# Redesigning an antibody against the reductase component of p-hydroxyphenylacetate 3-hydroxylase

The target was the reductase component of p-hydroxyphenylacetate 3-hydroxylase from Pseudomonadota: MFEPSPERFRAALGRFATGVTIVTARAADGAPVGLTANSFNSVSLEPPLVLWSLALRSRALPVFESAAHYAIHVLGVTQQALAQRFASRQADRWAGVAWTPNADGVPLLPDCAAVFECRSRSRYVEGDHVILVAEVLRCRHDGTASPLLYHGGRFYTEHPL

The starting antibody Fv had a heavy chain (HC) and a light chain (LC), each numbered sequentially: VH: QVQLVESGAEVKKPGSSVKVSCKASGGTSKNYIISWVRQAPGRGLEWMGRFVSLGDKTNYAQNFPGRVTITADKSTSTVYMELRSLTSDDTAVYYCARSDPGISLSVWGQGTMVTVSS VL: AIRMTQSPSTLSASVGDRVTITCRASQTIDEYLAWYQQKPGKAPKLLIYDADELHSGVPSRFSGSGSGTEFTLTISSLQPDDFATYYCQQDFNQLNLTFGQGTRLEIK

The two are predicted to dock like this:
Amino acid sequence: MFEPSPERFRAALGRFATGVTIVTARAADGAPVGLTANSFNSVSLEPPLVLWSLALRSRALPVFESAAHYAIHVLGVTQQALAQRFASRQADRWAGVAWTPNADGVPLLPDCAAVFECRSRSRYVEGDHVILVAEVLRCRHDGTASPLLYHGGRFYTEHPL
Amino acid sequence: QVQLVESGAEVKKPGSSVKVSCKASGGTSKNYIISWVRQAPGRGLEWMGRFVSLGDKTNYAQNFPGRVTITADKSTSTVYMELRSLTSDDTAVYYCARSDPGISLSVWGQGTMVTVSS
Amino acid sequence: AIRMTQSPSTLSASVGDRVTITCRASQTIDEYLAWYQQKPGKAPKLLIYDADELHSGVPSRFSGSGSGTEFTLTISSLQPDDFATYYCQQDFNQLNLTFGQGTRLEIK
């Protein structure tokens, strides 16, 4: 039986472990915007490109489809609560969240395992999502941070084999 | 507030086609999704397809195979729906409706009555 | 296509009554269900989206609940203005939206 019912398709997708990211930008009125995403992937080394996808129904869509710059934060194991906060329906996700703007005004979250500071490059609408491709202008990483992993609807971290 | 204004009522013969327009006014958003929904007299609502301004994508309901074309003119903020090979079963009010991200069909046109009779 | 079934098809009630309309989906649609009110000769009006989110300008006597396959619209104290036909609609499959068949609410 191979038909991808929503239940079967989600179950199959859940077997693919991912990292966890938070993507941030500024709204037109200057307010910080962010959301948790596990669709991040690399695209190219030269030029340095990454992608992620955003649901067309997301309330963040107007911000990200018009934003010239945004940042993608790879979360470490100690940041599970932050991941849950930016995935929630909480009215003010930013209350009590530490952040500083970068040179382009984009909110940067501290203590992440990696950060990609991005310029929007291209977008491709497919089905119920848009694929967002960005050029990485600046990046950094913390080689001592254990990653936050998502697998089977649960959070984990690495355990060396 | 965004308002959607549709073109006027039409009477058509079987086998012909109809093209209904949906013009947005009062709003400034350049990123929108317009659905077309019809309602036969005394009947329920039937989704026909959509236009997604981001990426200029269209999608069509399977109930209208090959009969519906949705197009847009972004310079005039107008979306069009053309229904071909009309039969009397296509007699209905045709609505355009806008959805914003995170909200369902929140703004509706006034509806366009299309009557198909021989 | 995701089939949406409303019950009852017709409901008669008096002003001040609490009324409940049910909508069932043929498969899970998570919380992606909207409710619309339609009066004769008028376009539908959005009441509730995401199963339980009240749309701007809609009176607080309207509320929604449910997830998965079972959803309800509740009017806590029926007013004369509430006589209309009510439709549920799923947008879980955004490439093929479907509506329930409607519930006609009549005032006794």

All structures and binding effects here were model predictions, and experiments might show something different.

## The light chain near target Arg59 and Gly127

The first step put proline in place of HC Gly55, in CDR-H2, and arginine in place of LC Tyr49, in the framework. The result was a large predicted loss against the starting design, which remained the template, the best design so far. Gly55 had only grazed target Val125, while Tyr49 had hydrogen-bonded to target Arg59. The variant could not be placed on the target with confidence, so its contacts were unknown. Proline may have strained the loop, or the new arginine may have repelled Arg59.

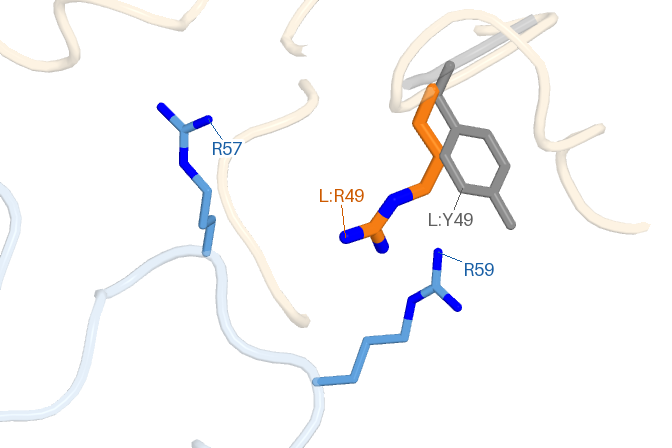
Arginine in place of LC Tyr49, near target Arg57 and Arg59, with the old side chain gray, the new one orange and target residues blue. The close-ups each come from a single predicted structure, whose polar contacts are dashed; the discussion ignores those that don't recur across predictions.

Step two placed asparagine at LC Asp52, in CDR-L2, and phenylalanine at LC Leu95, in CDR-L3, for a predicted loss. The salt bridge from Asp52 to target Arg89 became a hydrogen bond, and Phe95 extended leucine's contact with target Gly127 to Asp128. Although hydrogen bonds appeared elsewhere, the one from HC Arg50 to the Gly127 backbone disappeared. The larger ring may have crowded that loop, but neither swap was tested alone.

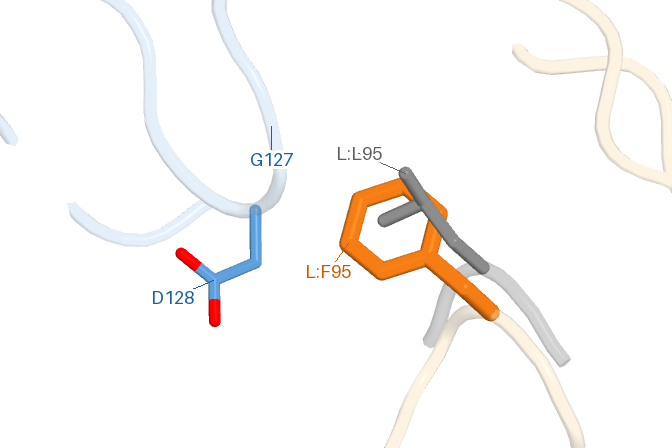
Phenylalanine in place of LC Leu95, beside target Gly127 and Asp128.

## CDR-L3 and target Pro6, Arg10 and Arg57

Tyrosine in place of LC Phe92 and isoleucine in place of LC Asn93 came next, and this CDR-L3 pair produced a predicted gain. Phe92 had rested against target Pro6 and Arg10. Tyr92 stayed against Arg10 and added a hydrogen bond to it, though the position's backbone bond to target Arg57 was not seen in this model. Ile93 met Pro6, where asparagine had found no lasting contact. A hydroxyl for the arginine and a nonpolar partner for the proline could both have helped, and both swaps entered the template.

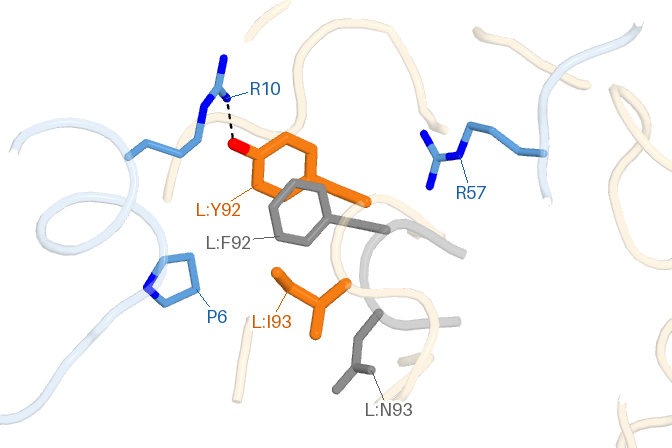
Tyrosine in place of LC Phe92 and isoleucine in place of LC Asn93, with target Pro6, Arg10 and Arg57.

Step four, with phenylalanine in place of HC Arg50 in CDR-H2 and glutamate in place of LC Asp91 in CDR-L3, brought a predicted loss. Arg50 had hydrogen-bonded to the backbone of target Gly127, which a phenyl ring could not do. Asp91 had made a backbone hydrogen bond to target Arg57, whereas Glu91 hardly reached that residue. Either missing bond could have explained the outcome, and the template stood.

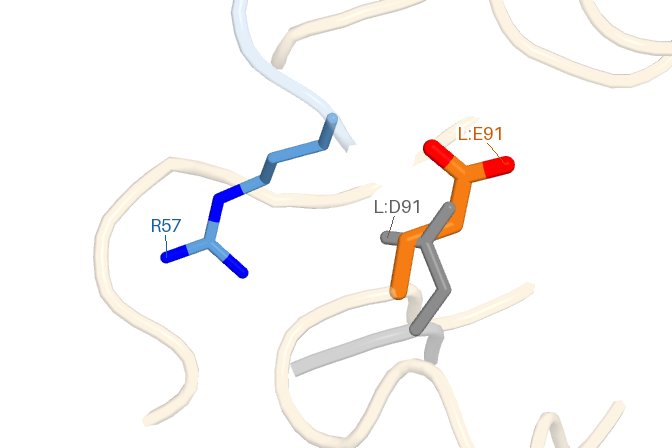
Glutamate in place of LC Asp91, near target Arg57.

## CDR-L1 and the target's arginines

Glutamates in place of LC Asp30 and LC Tyr32, both in CDR-L1, gave a predicted loss in step five. Glu30 preserved the salt bridge to target Arg10. Glu32 lay against target Arg57 as tyrosine had and even added a salt bridge, but LC Asp91 lost its backbone bond to that arginine. The flat tyrosine ring may have positioned Arg57 better than an opposite charge could. Neither swap was kept.

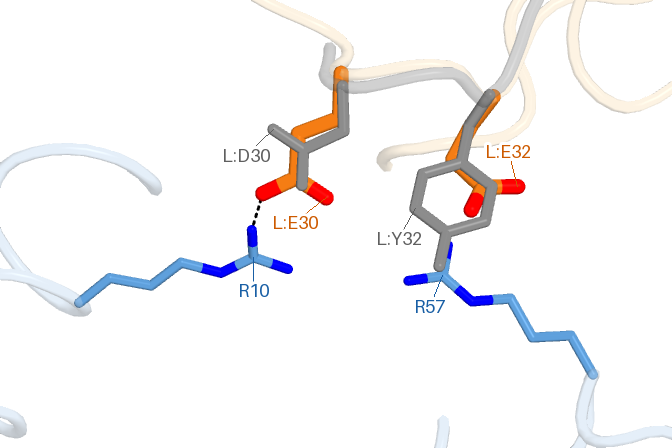
Glutamates in place of LC Asp30 and LC Tyr32, with target Arg10 and Arg57.

Step six used aspartate in place of LC Glu31, in the same loop, and the prediction was essentially unchanged. Glutamate had only brushed target Arg89, while the shorter aspartate formed a salt bridge with it, and LC Tyr32 gained a hydrogen bond to target Arg57. These extra contacts earned no clear benefit, perhaps because water competes well for such polar groups. The template retained Glu31.

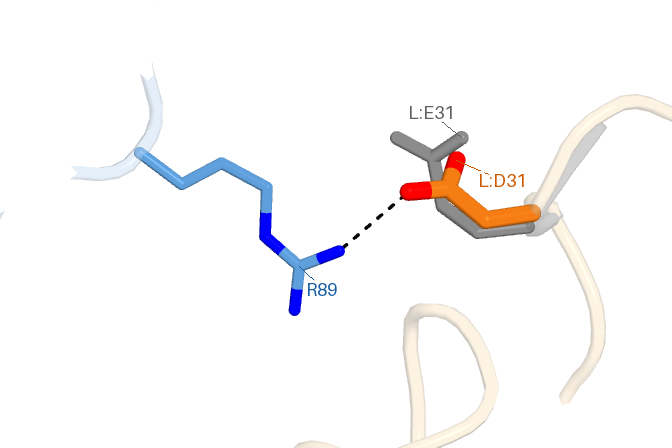
Aspartate in place of LC Glu31, beside target Arg89.

In step seven, arginine in place of HC Lys57, in CDR-H2, was paired with serine in place of LC Tyr32. A large predicted loss followed, and both were dropped. The new arginine kept lysine's contact with target Val125 and its salt bridge to Glu126, and added a hydrogen bond to the Val125 backbone. Ser32 offered target Arg57 a hydrogen bond instead of a broad ring to lie against. Removing that ring was a plausible cause, as in step five, although the HC swap could also have contributed.

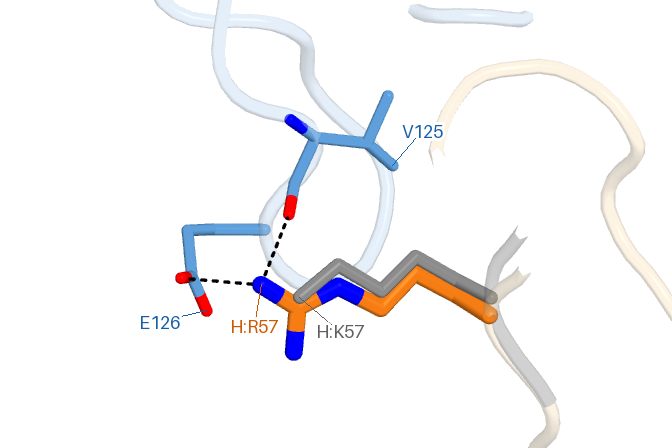
Arginine in place of HC Lys57, with target Val125 and Glu126.

## CDR-H1 and the target helix around Pro62

Step eight introduced tyrosine in place of HC Asn31 and leucine in place of HC Ile34, both in CDR-H1, and yielded a predicted gain. Asn31 had touched only target Glu65. Tyr31 covered Leu61, Pro62 and Glu65 and hydrogen-bonded to the glutamate, a good match for a helix face that mixed nonpolar and charged groups. Position 34 made no stable target contact with either side chain, but an indirect effect on the loop remained possible. The two went into the template together.

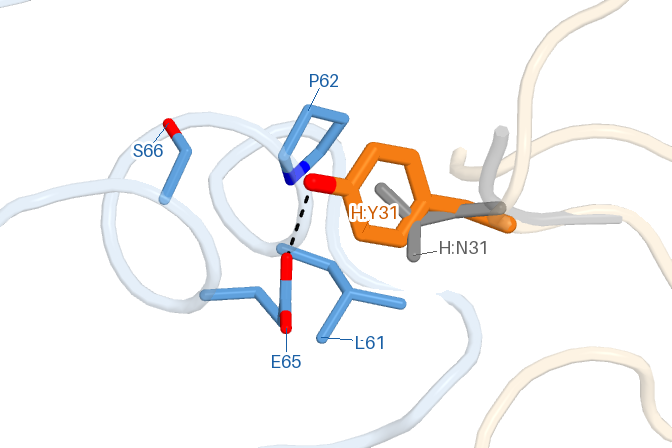
Tyrosine in place of HC Asn31, with target Leu61, Pro62, Glu65 and Ser66.

## The light chain near target Pro6 and Arg89

Lysine in place of LC Asp50, in CDR-L2, and phenylalanine in place of LC Ile93, in CDR-L3, led to a predicted loss in step nine. Position 50 only skimmed target Arg89 before and after, and Phe93 still met target Pro6. Nearby, however, LC Tyr49 lost its hydrogen bond to target Arg59, and LC Tyr92 lost the backbone bond to target Arg57 that it made in the template. A positive charge near these arginines, or a bulkier neighbor for Tyr92, may have shifted the light chain. The pair was discarded.

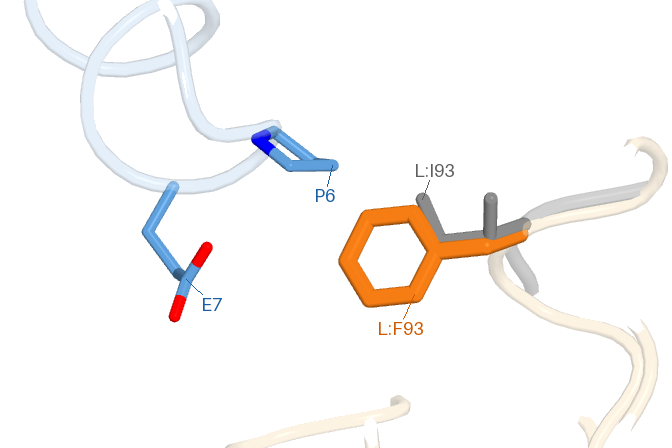
Phenylalanine in place of LC Ile93, near target Pro6 and Glu7.

## CDR-H2 and target Val125 to Asp128

Step ten made two CDR-H2 swaps, lysine in place of HC Arg50 and tryptophan in place of HC Lys57. The predicted loss was large, leaving the template as it was. Lys50 kept the positive charge but not the hydrogen bond to target Gly127, suggesting that arginine's reach and shape mattered. Trp57 sat against Gly127 rather than Val125, and LC Leu95 lost its own contact with Gly127. The bulky ring may have displaced the loop's usual partners.

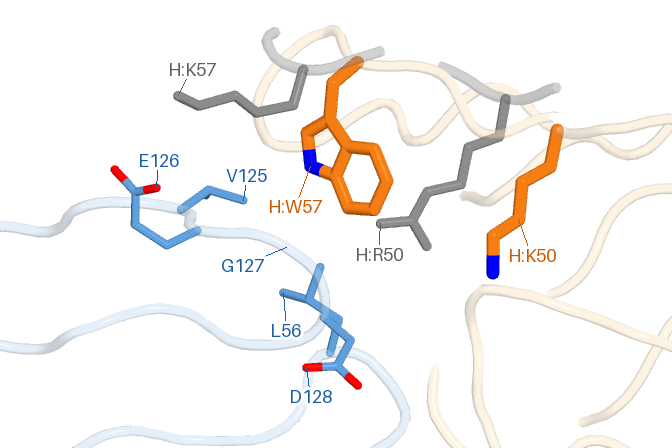
Tryptophan in place of HC Lys57 and lysine in place of HC Arg50, with target Leu56, Val125, Glu126, Gly127 and Asp128.

## The heavy-chain loops around target Arg57 to Glu65

Serine in place of HC Tyr31, in CDR-H1, together with histidine in place of HC Gly102, in CDR-H3, came out as a predicted loss in step eleven. Ser31 still hydrogen-bonded to target Glu65 and touched Leu61, but no longer covered Pro62. His102 kept glycine's backbone-to-backbone bond with target Arg57 and both touched and hydrogen-bonded to Arg59, while LC Tyr49 and Tyr92 lost their bonds to those arginines. Thinner coverage of the helix and crowding at position 102 were both credible causes. Neither swap was adopted.

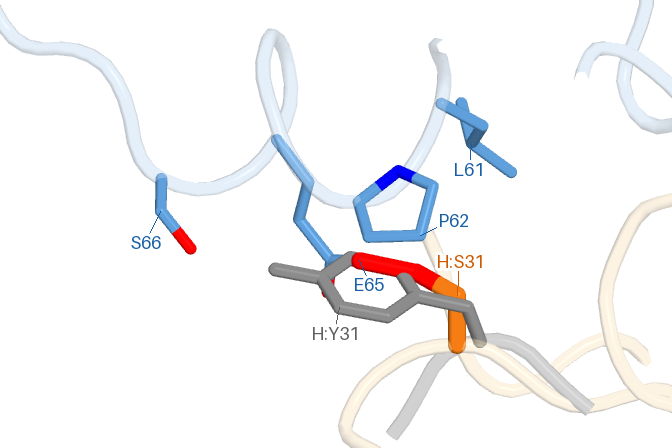
Serine in place of HC Tyr31, with target Leu61, Pro62, Glu65 and Ser66.

Step twelve was a single CDR-H2 swap, alanine in place of HC Ser53, and it delivered a predicted gain. Neither residue held a lasting contact with the target. Elsewhere, HC Lys57 picked up a hydrogen bond to the target Val125 backbone, and LC Tyr49 lost its bond to target Arg59. That trade did not clearly explain the result, though removing the hydroxyl may have let the loop settle differently. Ala53 joined the template.

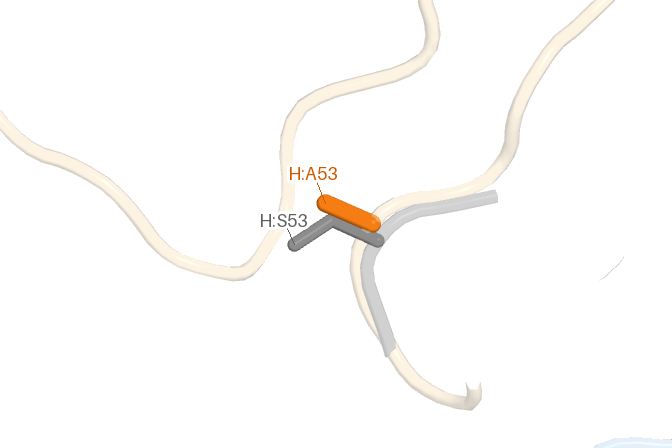
Alanine in place of HC Ser53, with no target residue close enough to be drawn.

## CDR-L2, CDR-H3 and the neighboring target loops

With glutamine in place of LC Glu53, in CDR-L2, step thirteen showed no real predicted change. Glu53 had formed a salt bridge with target Arg89 in the starting design, but by now it scarcely touched it, and glutamine did the same. The charge appeared dispensable, and the template kept glutamate.

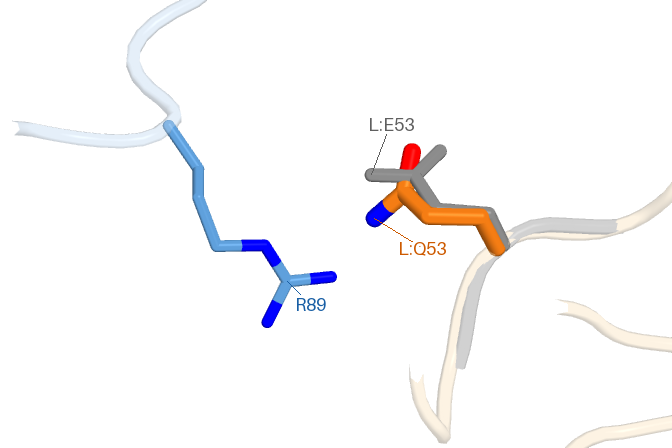
Glutamine in place of LC Glu53, near target Arg89.

Valine in place of HC Gly102, in CDR-H3, and glutamine in place of LC Glu31, in CDR-L1, resulted in a large predicted loss in step fourteen. Position 31 stayed in only marginal contact with target Arg89. Val102 leaned on target Arg59 but lost glycine's backbone bonds to Arg57 and Arg59, and HC Pro101 moved from target Leu61 and Pro62 to Arg57. Valine branches close to the backbone and may have blocked a close approach that histidine had partly allowed. The swaps were not separated, and neither was retained.

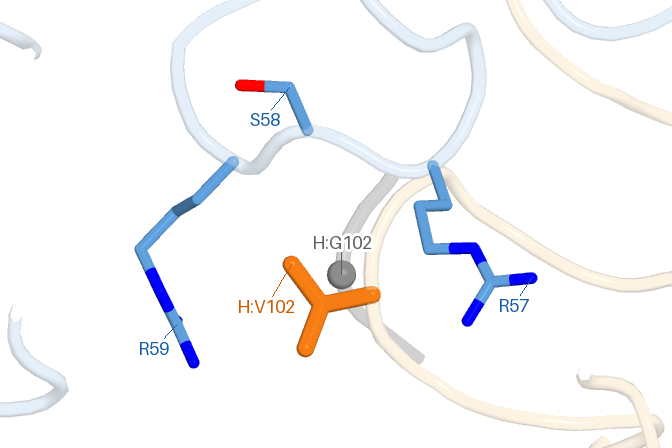
Valine in place of HC Gly102, with target Arg57, Ser58 and Arg59.

Leucine in place of LC Asp52, in CDR-L2, left the prediction about level in step fifteen, so the template kept aspartate. Leu52 made no stable target contact, but LC Asp50 took over the salt bridge to target Arg89. The neighboring acids seemed able to stand in for one another, which hinted that the loss in step two owed more to Phe95 than to Asn52.

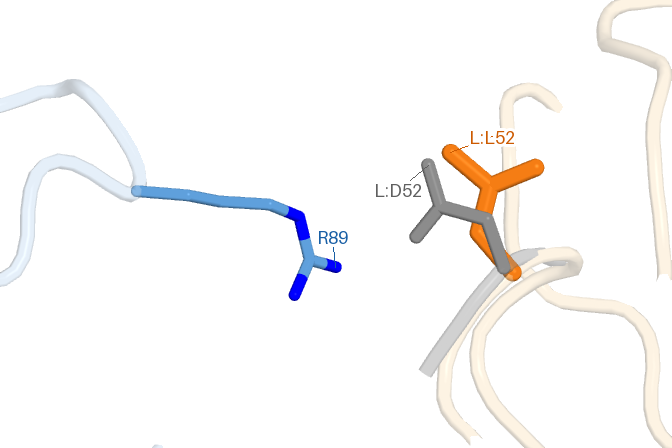
Leucine in place of LC Asp52, near target Arg89.

## The design and its interface

The best design overall came from step twelve and carried HC Tyr31, Leu34 and Ala53 with LC Tyr92 and Ile93. It showed a large predicted gain over the start, with a confidently modelled interface.

Its sequence was: VH: QVQLVESGAEVKKPGSSVKVSCKASGGTSKYYILSWVRQAPGRGLEWMGRFVALGDKTNYAQNFPGRVTITADKSTSTVYMELRSLTSDDTAVYYCARSDPGISLSVWGQGTMVTVSS VL: AIRMTQSPSTLSASVGDRVTITCRASQTIDEYLAWYQQKPGKAPKLLIYDADELHSGVPSRFSGSGSGTEFTLTISSLQPDDFATYYCQQDYIQLNLTFGQGTRLEIK

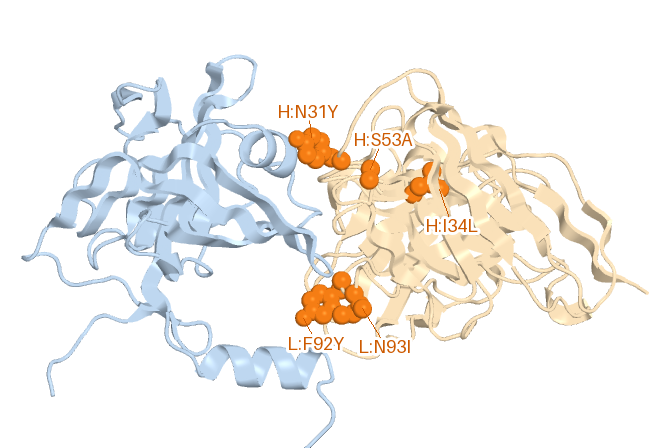
The whole final complex, with the target pale blue, the binder pale orange and the side chains that differ from the start as orange spheres.

The predictions favored broad coverage of the target's Leu61, Pro62 and Glu65 helix by HC Tyr31, alongside nonpolar HC Leu54 and Pro101. Along target Val125 to Asp128, they favored arginine at HC 50, lysine at HC 57 and leucine at LC 95, with alanine at HC 53 supporting from outside the contact surface. Target Arg57 was best served by the LC Tyr32 ring and by backbone bonds from HC Gly102 and LC Asp91 and Tyr92. Target Arg10 suited the acid of LC Asp30 and the ring and hydroxyl of LC Tyr92, while target Pro6 suited nonpolar LC Ile93.

Most swaps came in pairs, so the warnings were tentative. The predictions disfavored a side chain at HC 102, removal of the ring at LC 32 or HC 31, extra bulk beside target Gly127, and new positive charges near the target's arginines. Target Arg89 accepted a salt bridge from several light-chain acids, and adding another brought no clear predicted gain.